Side-chain replacements in an antibody Fv designed against PurS

The target is the bacterial phosphoribosylformylglycinamidine synthase subunit PurS: MTTQADGAKRWLAQVYVSLKPAVNDPQGLAVRDGLHMLGYDEVDGVRVGKYLTLTLSAPDQATAEARVAAMCEQLLANPVMERYEFQVSEADGEAQPRGEG

The starting Fv, numbered sequentially along each chain, is: VH: EVQLVQSGAEVKKPGSSVKVSCKASGYSFISRELHWVRQAPGQGLEWIGEINPASGTAKYNQKFKDRATLTVDKSTSTAYMELSSLRSEDTAVYYCARLPFFFPDPTRDVWGQGTLVTVSS VL: DIQMTQSPSSVSASVGDRVTITCKASQSINNWLAWYQQKPGKSPKLLIYKTPGFYSGVPSRFSDSGSGTDFTLTISSLQPEDFATYFCQQETIDSVTFGGGTKVEIK

Here is the predicted structure of the unmutated complex.
């Protein structure tokens, strides 16, 4: 029997990153301007964000969540300009479908 | 289901402190910021501050900066708001809330049921 | 900090009336403004936000408009369930600000 390193399980993290409301979004402004040029003048604004899916090894969900939060603080989001949220679920070889609610 | 459940009503004397708790369930507690908002009787909403449960970093409305302290206990998924040097004008319902996050799906705002703090001699 | 000035502070109205509520920001905001409804004895609830989308399930009689510094919420034909207090809310990098509220009450 092979020993699992650190008792690790596989986890799926779904990470959502957006600019804080007061922050200008040049990409969103460019998209809005492009839509106006195509005749979609009803569009008041566009905000662009990031959706990241990560798979990682950790012994339990609490550890996985702590590691993902650290990744967000250090790399995945700019803590001054952006906000993040995430969900962590066990990745038993099947991607978790996005649930209702 | 996401829920924020707050501690019960309190009666306090002027000059004392109060600590209100807010237990989160139904989501990963450290994945979202929590806000504290109060409402004096018959008055509007007043933002006290926010805390990032992952880092423990808090931001405060300047009005409360010297008297309010926001903390979290990650092990119990519980946030706390402590307000010191209480005055009669601090009588209010205190809410914890997970305010809207607008990407990719608008998330629902979630509010605790409110905690009435009454400051009287 | 951005100050949000909400007016009127209260309005007495009858079922079927049009009600307009105004929020003015002390400096331009990027059309990120939320409107909350609060019924007596209840926690506030998000009603509408401006950009980049609407909260689904909002009755069509509610509409919002405005940009920059001036924003309005309009109830085109007031219903019995609309008697409540309404708040605008904006957010900067460092702070959240609510308007002072507008109580819509039965005349």
């Amino acid at each position: 029997m092979t020993t699992q390193a650190d008792g690790a399980k596989r986890w799926l993290a779904q990470v959502y990153v957006s600019l804080k409301p007061a922050v200008n979004d040049p990409q969103g402004l460019a998209v809005r301007d492009g839509l106006h040029m195509l005749g979609y003048d009803e569009v008041d604004g566009v905000r662009v964000g990031k959706y990241l899916t990560l798979t990682l090894s950790a012994p339990d969900q609490a550890t996985a969540e702590a590691r993902v939060a650290a990744m967000c603080e250090q790399l995945l989001a700019n803590p001054v300009m952006e906000r993040y949220e995430f969900q962590v679920s066990e990745a038993d070889g099947e991607a978790q479908p996005r649930g209702e609610g | 289901e996401v829920q924020l459940v707050q501690s019960g009503a309190e009666v306090k004397k002027p000059g004392s402190s109060v600590k209100v708790s807010c237990k989160a369930s139904g989501y990963s507690f450290i994945s979202r910021e929590l806000h504290w908002v109060r409402q004096a009787p018959g008055q509007g909403l007043e933002w006290i501050g926010e805390i990032n449960p992952a880092s423990g970093t808090a931001k405060y409305n300047q009005k409360f900066k010297d008297r309010a302290t926001l903390t979290v206990d990650k092990s119990t998924s519980t946030a706390y708001m402590e307000l010191s040097s209480l005055r009669s004008e601090d009588t209010a319902v205190y809410y914890c809330a997970r305010l809207p996050f607008f990407f990719p799906d608008p998330t629902r705002d979630v509010w605790g049921q409110g905690t009435l703090v009454t400051v009287s001699s | 900090d951005i100050q949000m000035t909400q007016s009127p502070s209260s309005v007495s109205a009858s079922v079927g009336d049009r009600v307009t509520i105004t929020c003015k920001a002390s400096q331009s905001i990027n059309n990120w403004l939320a409107w909350y409804q609060q019924k007596p004895g209840k926690s506030p609830k998000l009603l509408i936000y401006k950009t980049p989308g609407f909260y689904s399930g909002v009755p069509s009689r509610f509409s919002d408009s405005g940009s920059g510094t001036d924003f309005t919420l309009t109830i085109s034909s007031l219903q019995p369930e609309d008697f409540a207090t309404y708040f605008c809310q904006q957010e900067t990098i460092d702070s959240v600000t609510f308007g002072g509220g507008t109580k819509v009450e039965i005349k």

Everything said here about structures, contacts and outcomes comes from computational prediction, not from measurement.

The first candidate, H:F101->W in CDR-H3, is predicted to be beneficial (H: and L: mark the heavy and light chains; target residues have no prefix). The phenylalanine lies against Y16, R83, Y84 and E85. Tryptophan keeps only R83 of these, but hydrogen-bonds to S18, while its neighbours H:F102 and H:F103 gain contact with S18 and V17, respectively. The indole NH, a donor that phenylalanine lacks, may explain the gain. This candidate becomes the current lead.

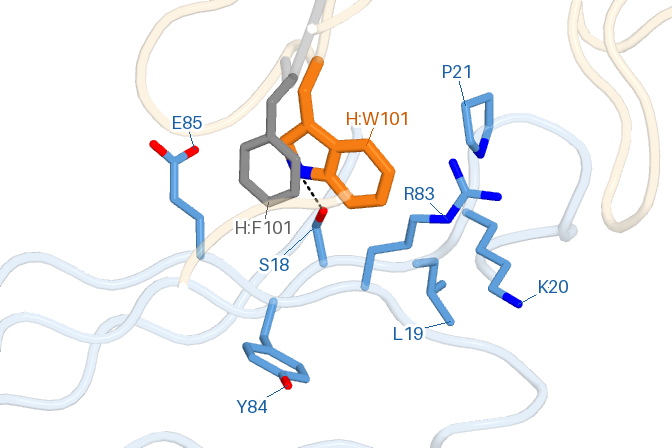
H:F101->W near S18, P21, R83 and E85, with the old side chain gray, the new one orange and target residues blue. The close-ups each come from a single predicted structure, whose polar contacts are dashed; the text counts only contacts that most of the models share.

H:E33->A, in CDR-H1, scores below the current lead. The glutamate forms a salt bridge with R83, which alanine cannot do. That loss is a plausible cause, but the new complex is too uncertain for its contacts to be read.

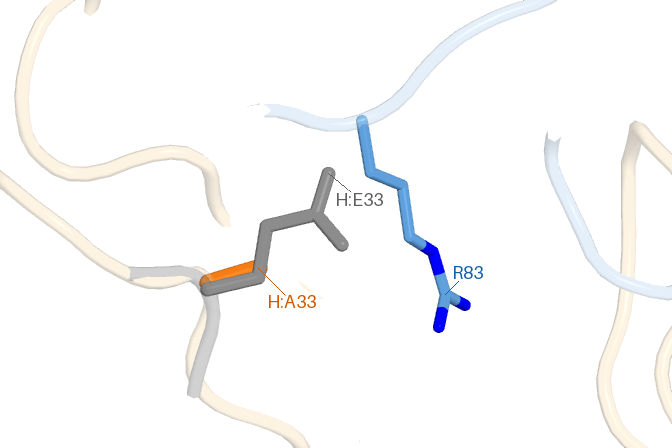
H:E33->A beside target R83.

L:W32->Y, in CDR-L1, is predicted to be neutral. Both rings rest on P21. Tyrosine adds a hydrogen bond to R47, and H:R108 gains a salt bridge to E85, so extra polar contacts need not mean a better design. The current lead keeps its tryptophan.

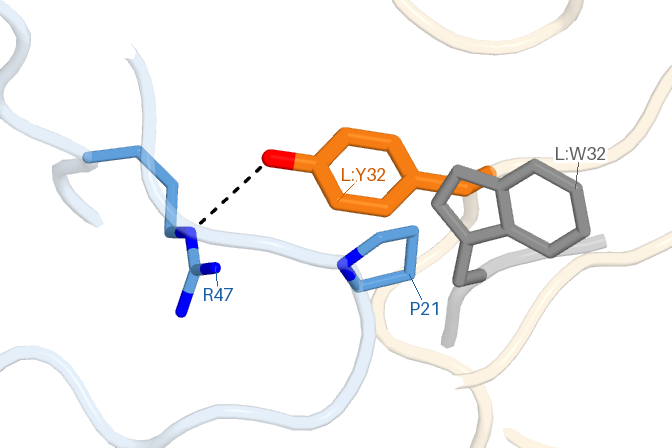
L:W32->Y with target P21 and R47.

With H:F102->T in CDR-H3, the modelled interface deteriorates. Phenylalanine leans on S18 and R47, whereas the small threonine only grazes S18 and E85. Next door, H:F103 loses V17 and S18, suggesting that the ring also helps position the loop.

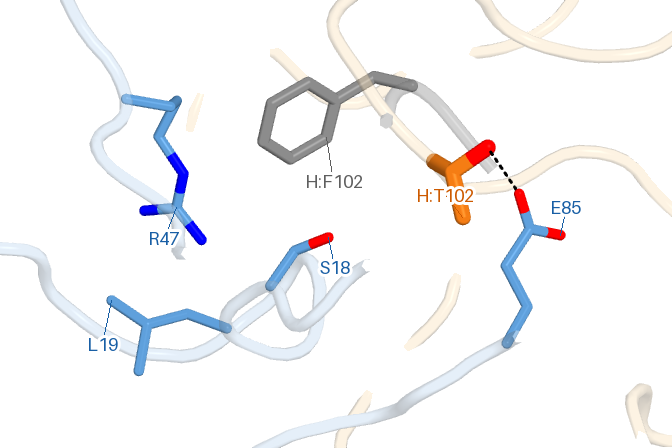
H:F102->T among target S18, L19, R47 and E85.

L:T92->Y, in CDR-L3, gives a far better predicted binder. Threonine hardly reaches A22, but tyrosine covers both P21 and A22, and H:W101 now meets P21 too. Aromatic rings stack well on proline, which probably outweighs the loss of the H:E33 salt bridge to R83 and the H:F102 contact with R47. The replacement joins the current lead.

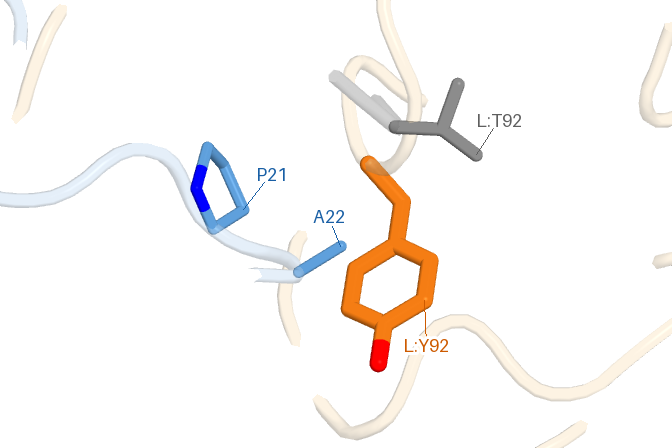
L:T92->Y beside target P21 and A22.

H:R32->L, in CDR-H1, is expected to hurt. Leucine still touches E85 but cannot reproduce the arginine's salt bridge to it. H:W101 also loses its hydrogen bond to S18, and H:F103 comes away from V17 and S18. This acidic spot appears to want a positive partner.

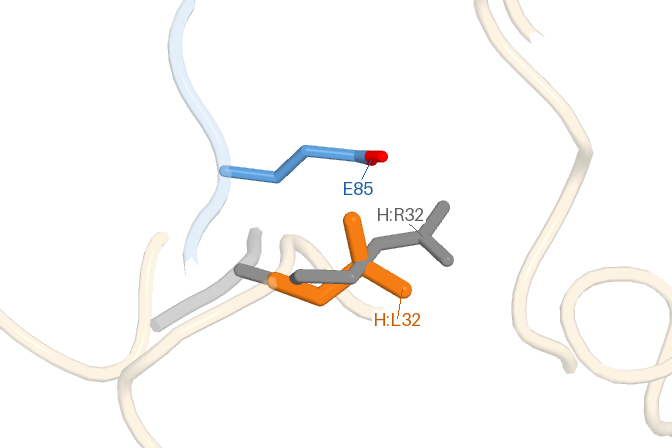
H:R32->L next to target E85.

L:Y92->V scores below the current lead. Valine gives up P21 and only brushes A22, although L:I93 gains contact with A22. Like the original threonine, it is short and branched, and seems unable to span the gap to this target loop.

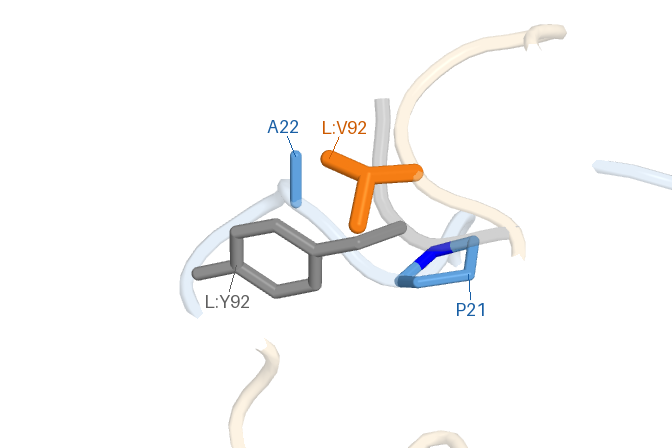
L:Y92->V with target P21 and A22.

The modelled interface deteriorates sharply with L:W32->L. In the current lead, tryptophan contacts both P21 and R47, while leucine retains only P21. A flat aromatic face suits both proline and arginine, and H:F102 picking up R47 apparently does not compensate for its removal.

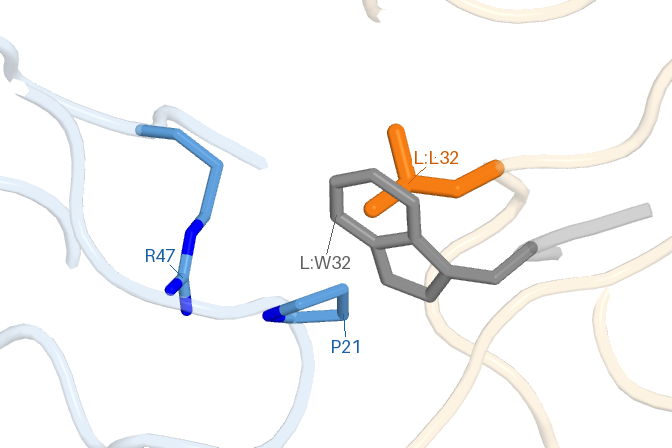
L:W32->L near target P21 and R47.

L:E91->M, in CDR-L3, is predicted to be deleterious. The glutamate's salt bridge to R83 gives way to a faint contact with P21. H:E50 pairs with R83 instead, but the positive H:K59 is now close to that arginine, and H:W101 and H:F103 lose their hold on S18. The glutamate may keep R83 placed in a way that suits the surrounding loops.

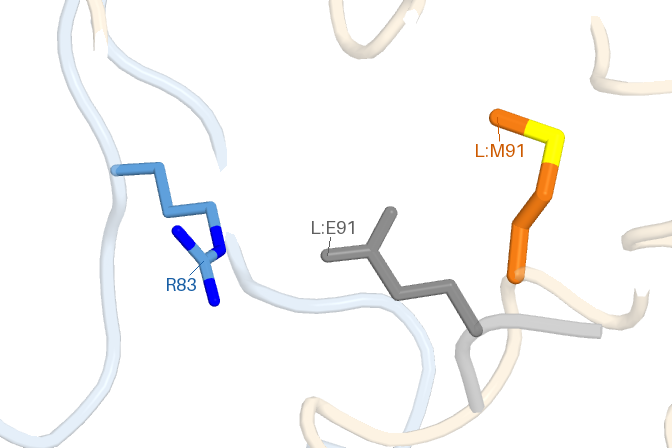
L:E91->M beside target R83.

The modelled interface improves with H:I30->L in CDR-H1. Isoleucine sits against E65 and A69 on a target helix. Leucine sits against A66 and A69, and H:A54 gains contact with E73. The side chains are equal in size, so leucine's more distant branch point probably fits the small alanines better. The replacement is carried into the current lead.

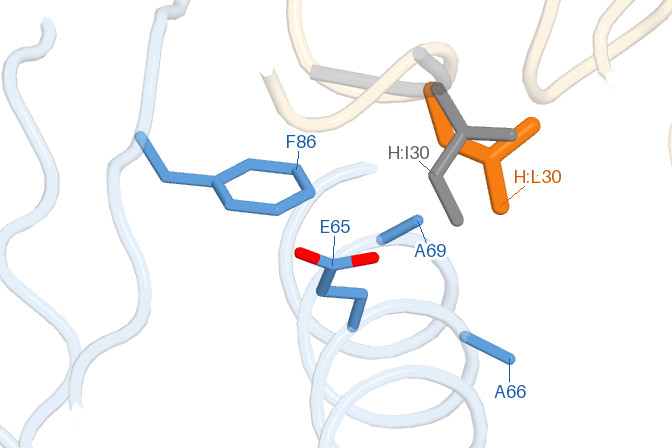
H:I30->L among target E65, A66, A69 and F86.

H:K59->Q, in CDR-H2, makes a poorer predicted binder. Neither lysine nor glutamine engages the target consistently, so the contacts do not explain this result.

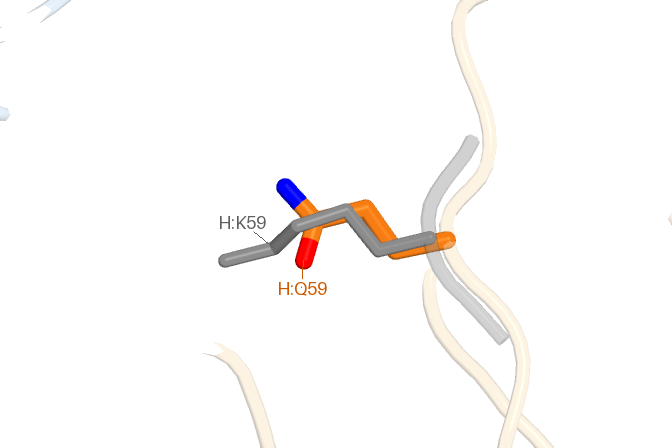
H:K59->Q, with no target residue near enough to draw.

L:W32->Q is expected to hurt. Glutamine keeps P21 and loses R47, as leucine does. With polar and aliphatic replacements both falling short and tyrosine tolerated, the aromatic ring looks like the feature that matters.

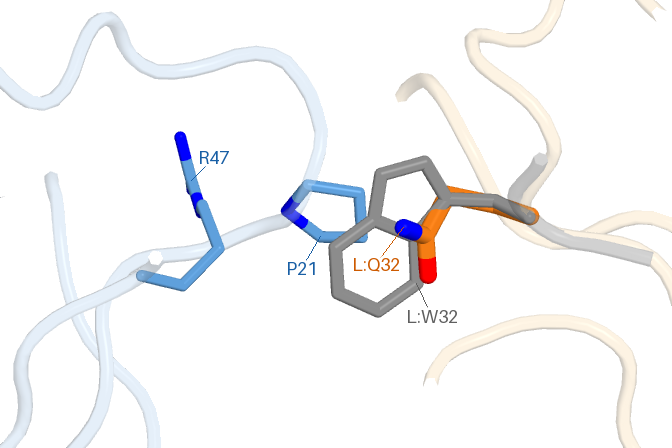
L:W32->Q alongside target P21 and R47.

H:F103->Y, in CDR-H3, is predicted to be deleterious. Phenylalanine nestles against the strand residues Y16, V17, S18 and K50, but tyrosine finds no lasting contact. The binder shifts on the target, separating H:W101 from P21 and breaking the salt bridge between H:R108 and E85. The site may have no room or partner for the added hydroxyl.

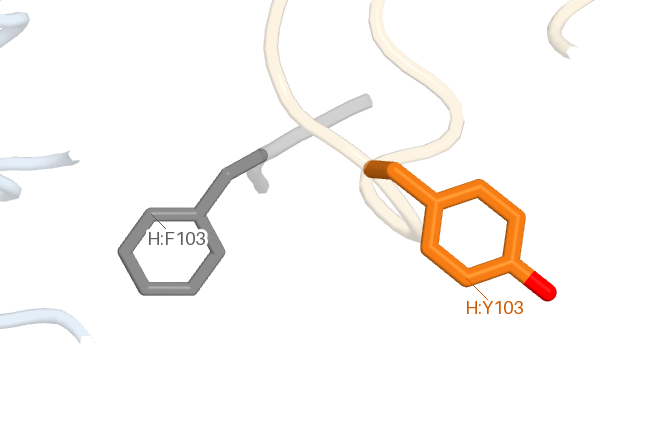
H:F103->Y, with the old binder overlaid on the new pose and no target residue close enough to show.

L:I93->L, in CDR-L3, scores about level with the current lead and is not kept. Isoleucine rests against A22, while leucine only skims it, suggesting that this contact contributes little.

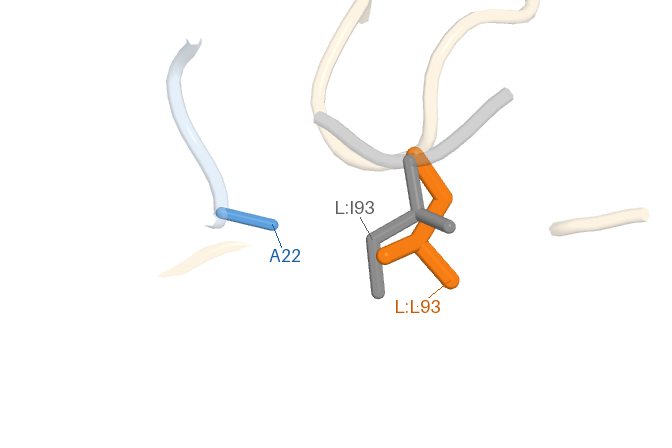
L:I93->L next to target A22.

H:S31->I, in CDR-H1, yields a far poorer predicted binder. Serine touches F86 and hydrogen-bonds to its backbone. Isoleucine keeps the contact but has no hydroxyl for the bond, and H:S28 loses F86 while H:A54 loses E73. The added bulk probably pushes these neighbours off the target as well.

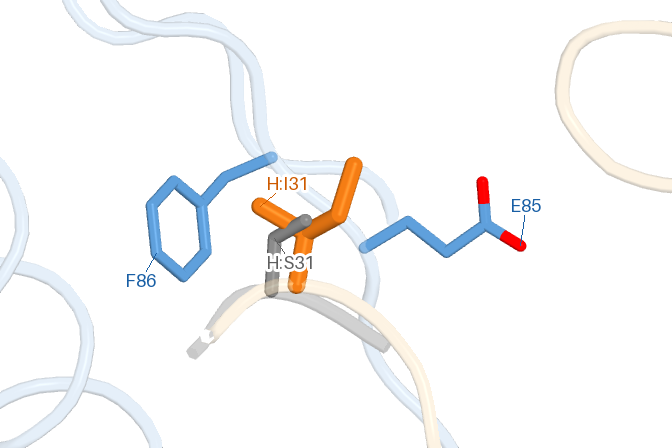
H:S31->I near target E85 and F86.

H:F103->W scores below the current lead. Tryptophan holds none of the phenylalanine's contacts with Y16, V17, S18 and K50, and both the H:W101 hydrogen bond to S18 and the H:R108 salt bridge to E85 disappear. Together with the tyrosine result, this suggests a site sized for phenylalanine.

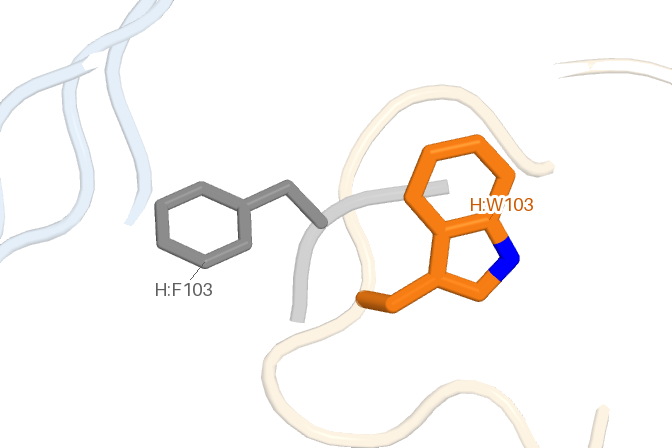
H:F103->W, with the old binder superimposed on the new pose and no target residue within drawing range.

With H:R108->Q in CDR-H3, the modelled interface deteriorates. Arginine pairs with E85, whereas the shorter, uncharged glutamine makes no stable contact, and H:W101 loses P21. A new salt bridge from L:D94 to K20 does not make up the difference. As at H:R32, positive charge near E85 appears useful.

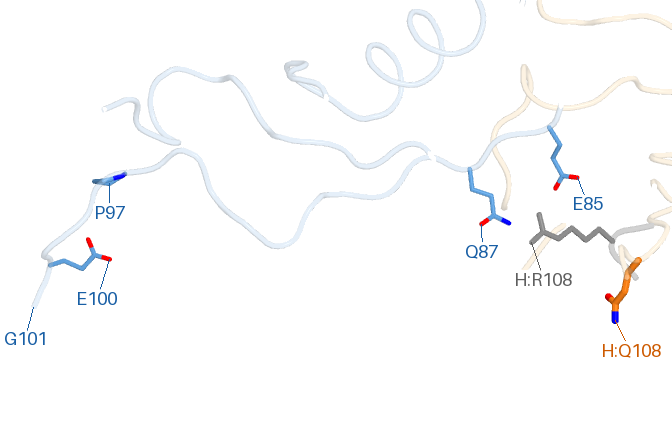
H:R108->Q with target residues including E85 and Q87.

The best design overall combines H:I30->L/H:F101->W/L:T92->Y. It is a far better predicted binder than the starting Fv, and its interface is modelled with moderate confidence.

Its sequence is: VH: EVQLVQSGAEVKKPGSSVKVSCKASGYSFLSRELHWVRQAPGQGLEWIGEINPASGTAKYNQKFKDRATLTVDKSTSTAYMELSSLRSEDTAVYYCARLPWFFPDPTRDVWGQGTLVTVSS VL: DIQMTQSPSSVSASVGDRVTITCKASQSINNWLAWYQQKPGKSPKLLIYKTPGFYSGVPSRFSDSGSGTDFTLTISSLQPEDFATYFCQQEYIDSVTFGGGTKVEIK

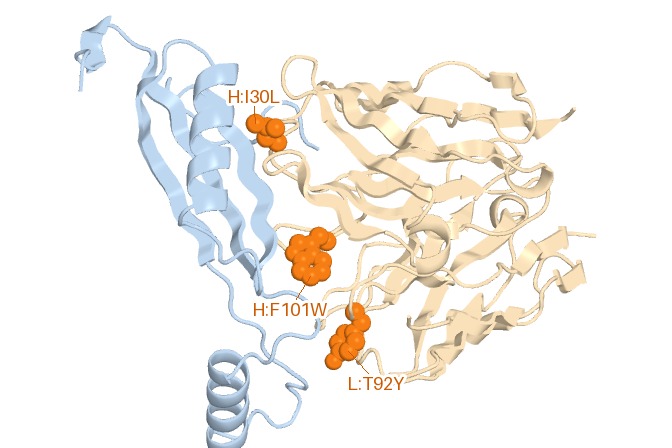
The whole final complex, with the target pale blue, the binder pale orange and the side chains of H:L30, H:W101 and L:Y92 as orange spheres.

The predictions favor a binder that covers the target's Y16 to A22 stretch with aromatic rings, each matched to its site. L:Y92 reaches P21 and A22, H:W101 offers a hydrogen bond to S18, H:F102 rests on S18, and H:F103 fits against Y16, V17, S18 and K50. L:W32 meets P21 and R47, where tyrosine also appears acceptable.

Around these rings, the predictions favor complementary charges, with H:R32 and H:R108 facing E85 and L:E91 facing R83. They also favor a small hydrogen-bonding side chain at H:S31, against the F86 backbone, and leucine at H:L30, against A66 and A69. H:E33 and H:K59 are preferred over the replacements tried, though neither has a firm target contact in the final model.

The changes to avoid, by these predictions, are removing the rings at L:W32, L:Y92 or H:F102, enlarging H:F103, putting a bulky hydrophobic residue at H:S31, and neutralizing the partners of R83 and E85.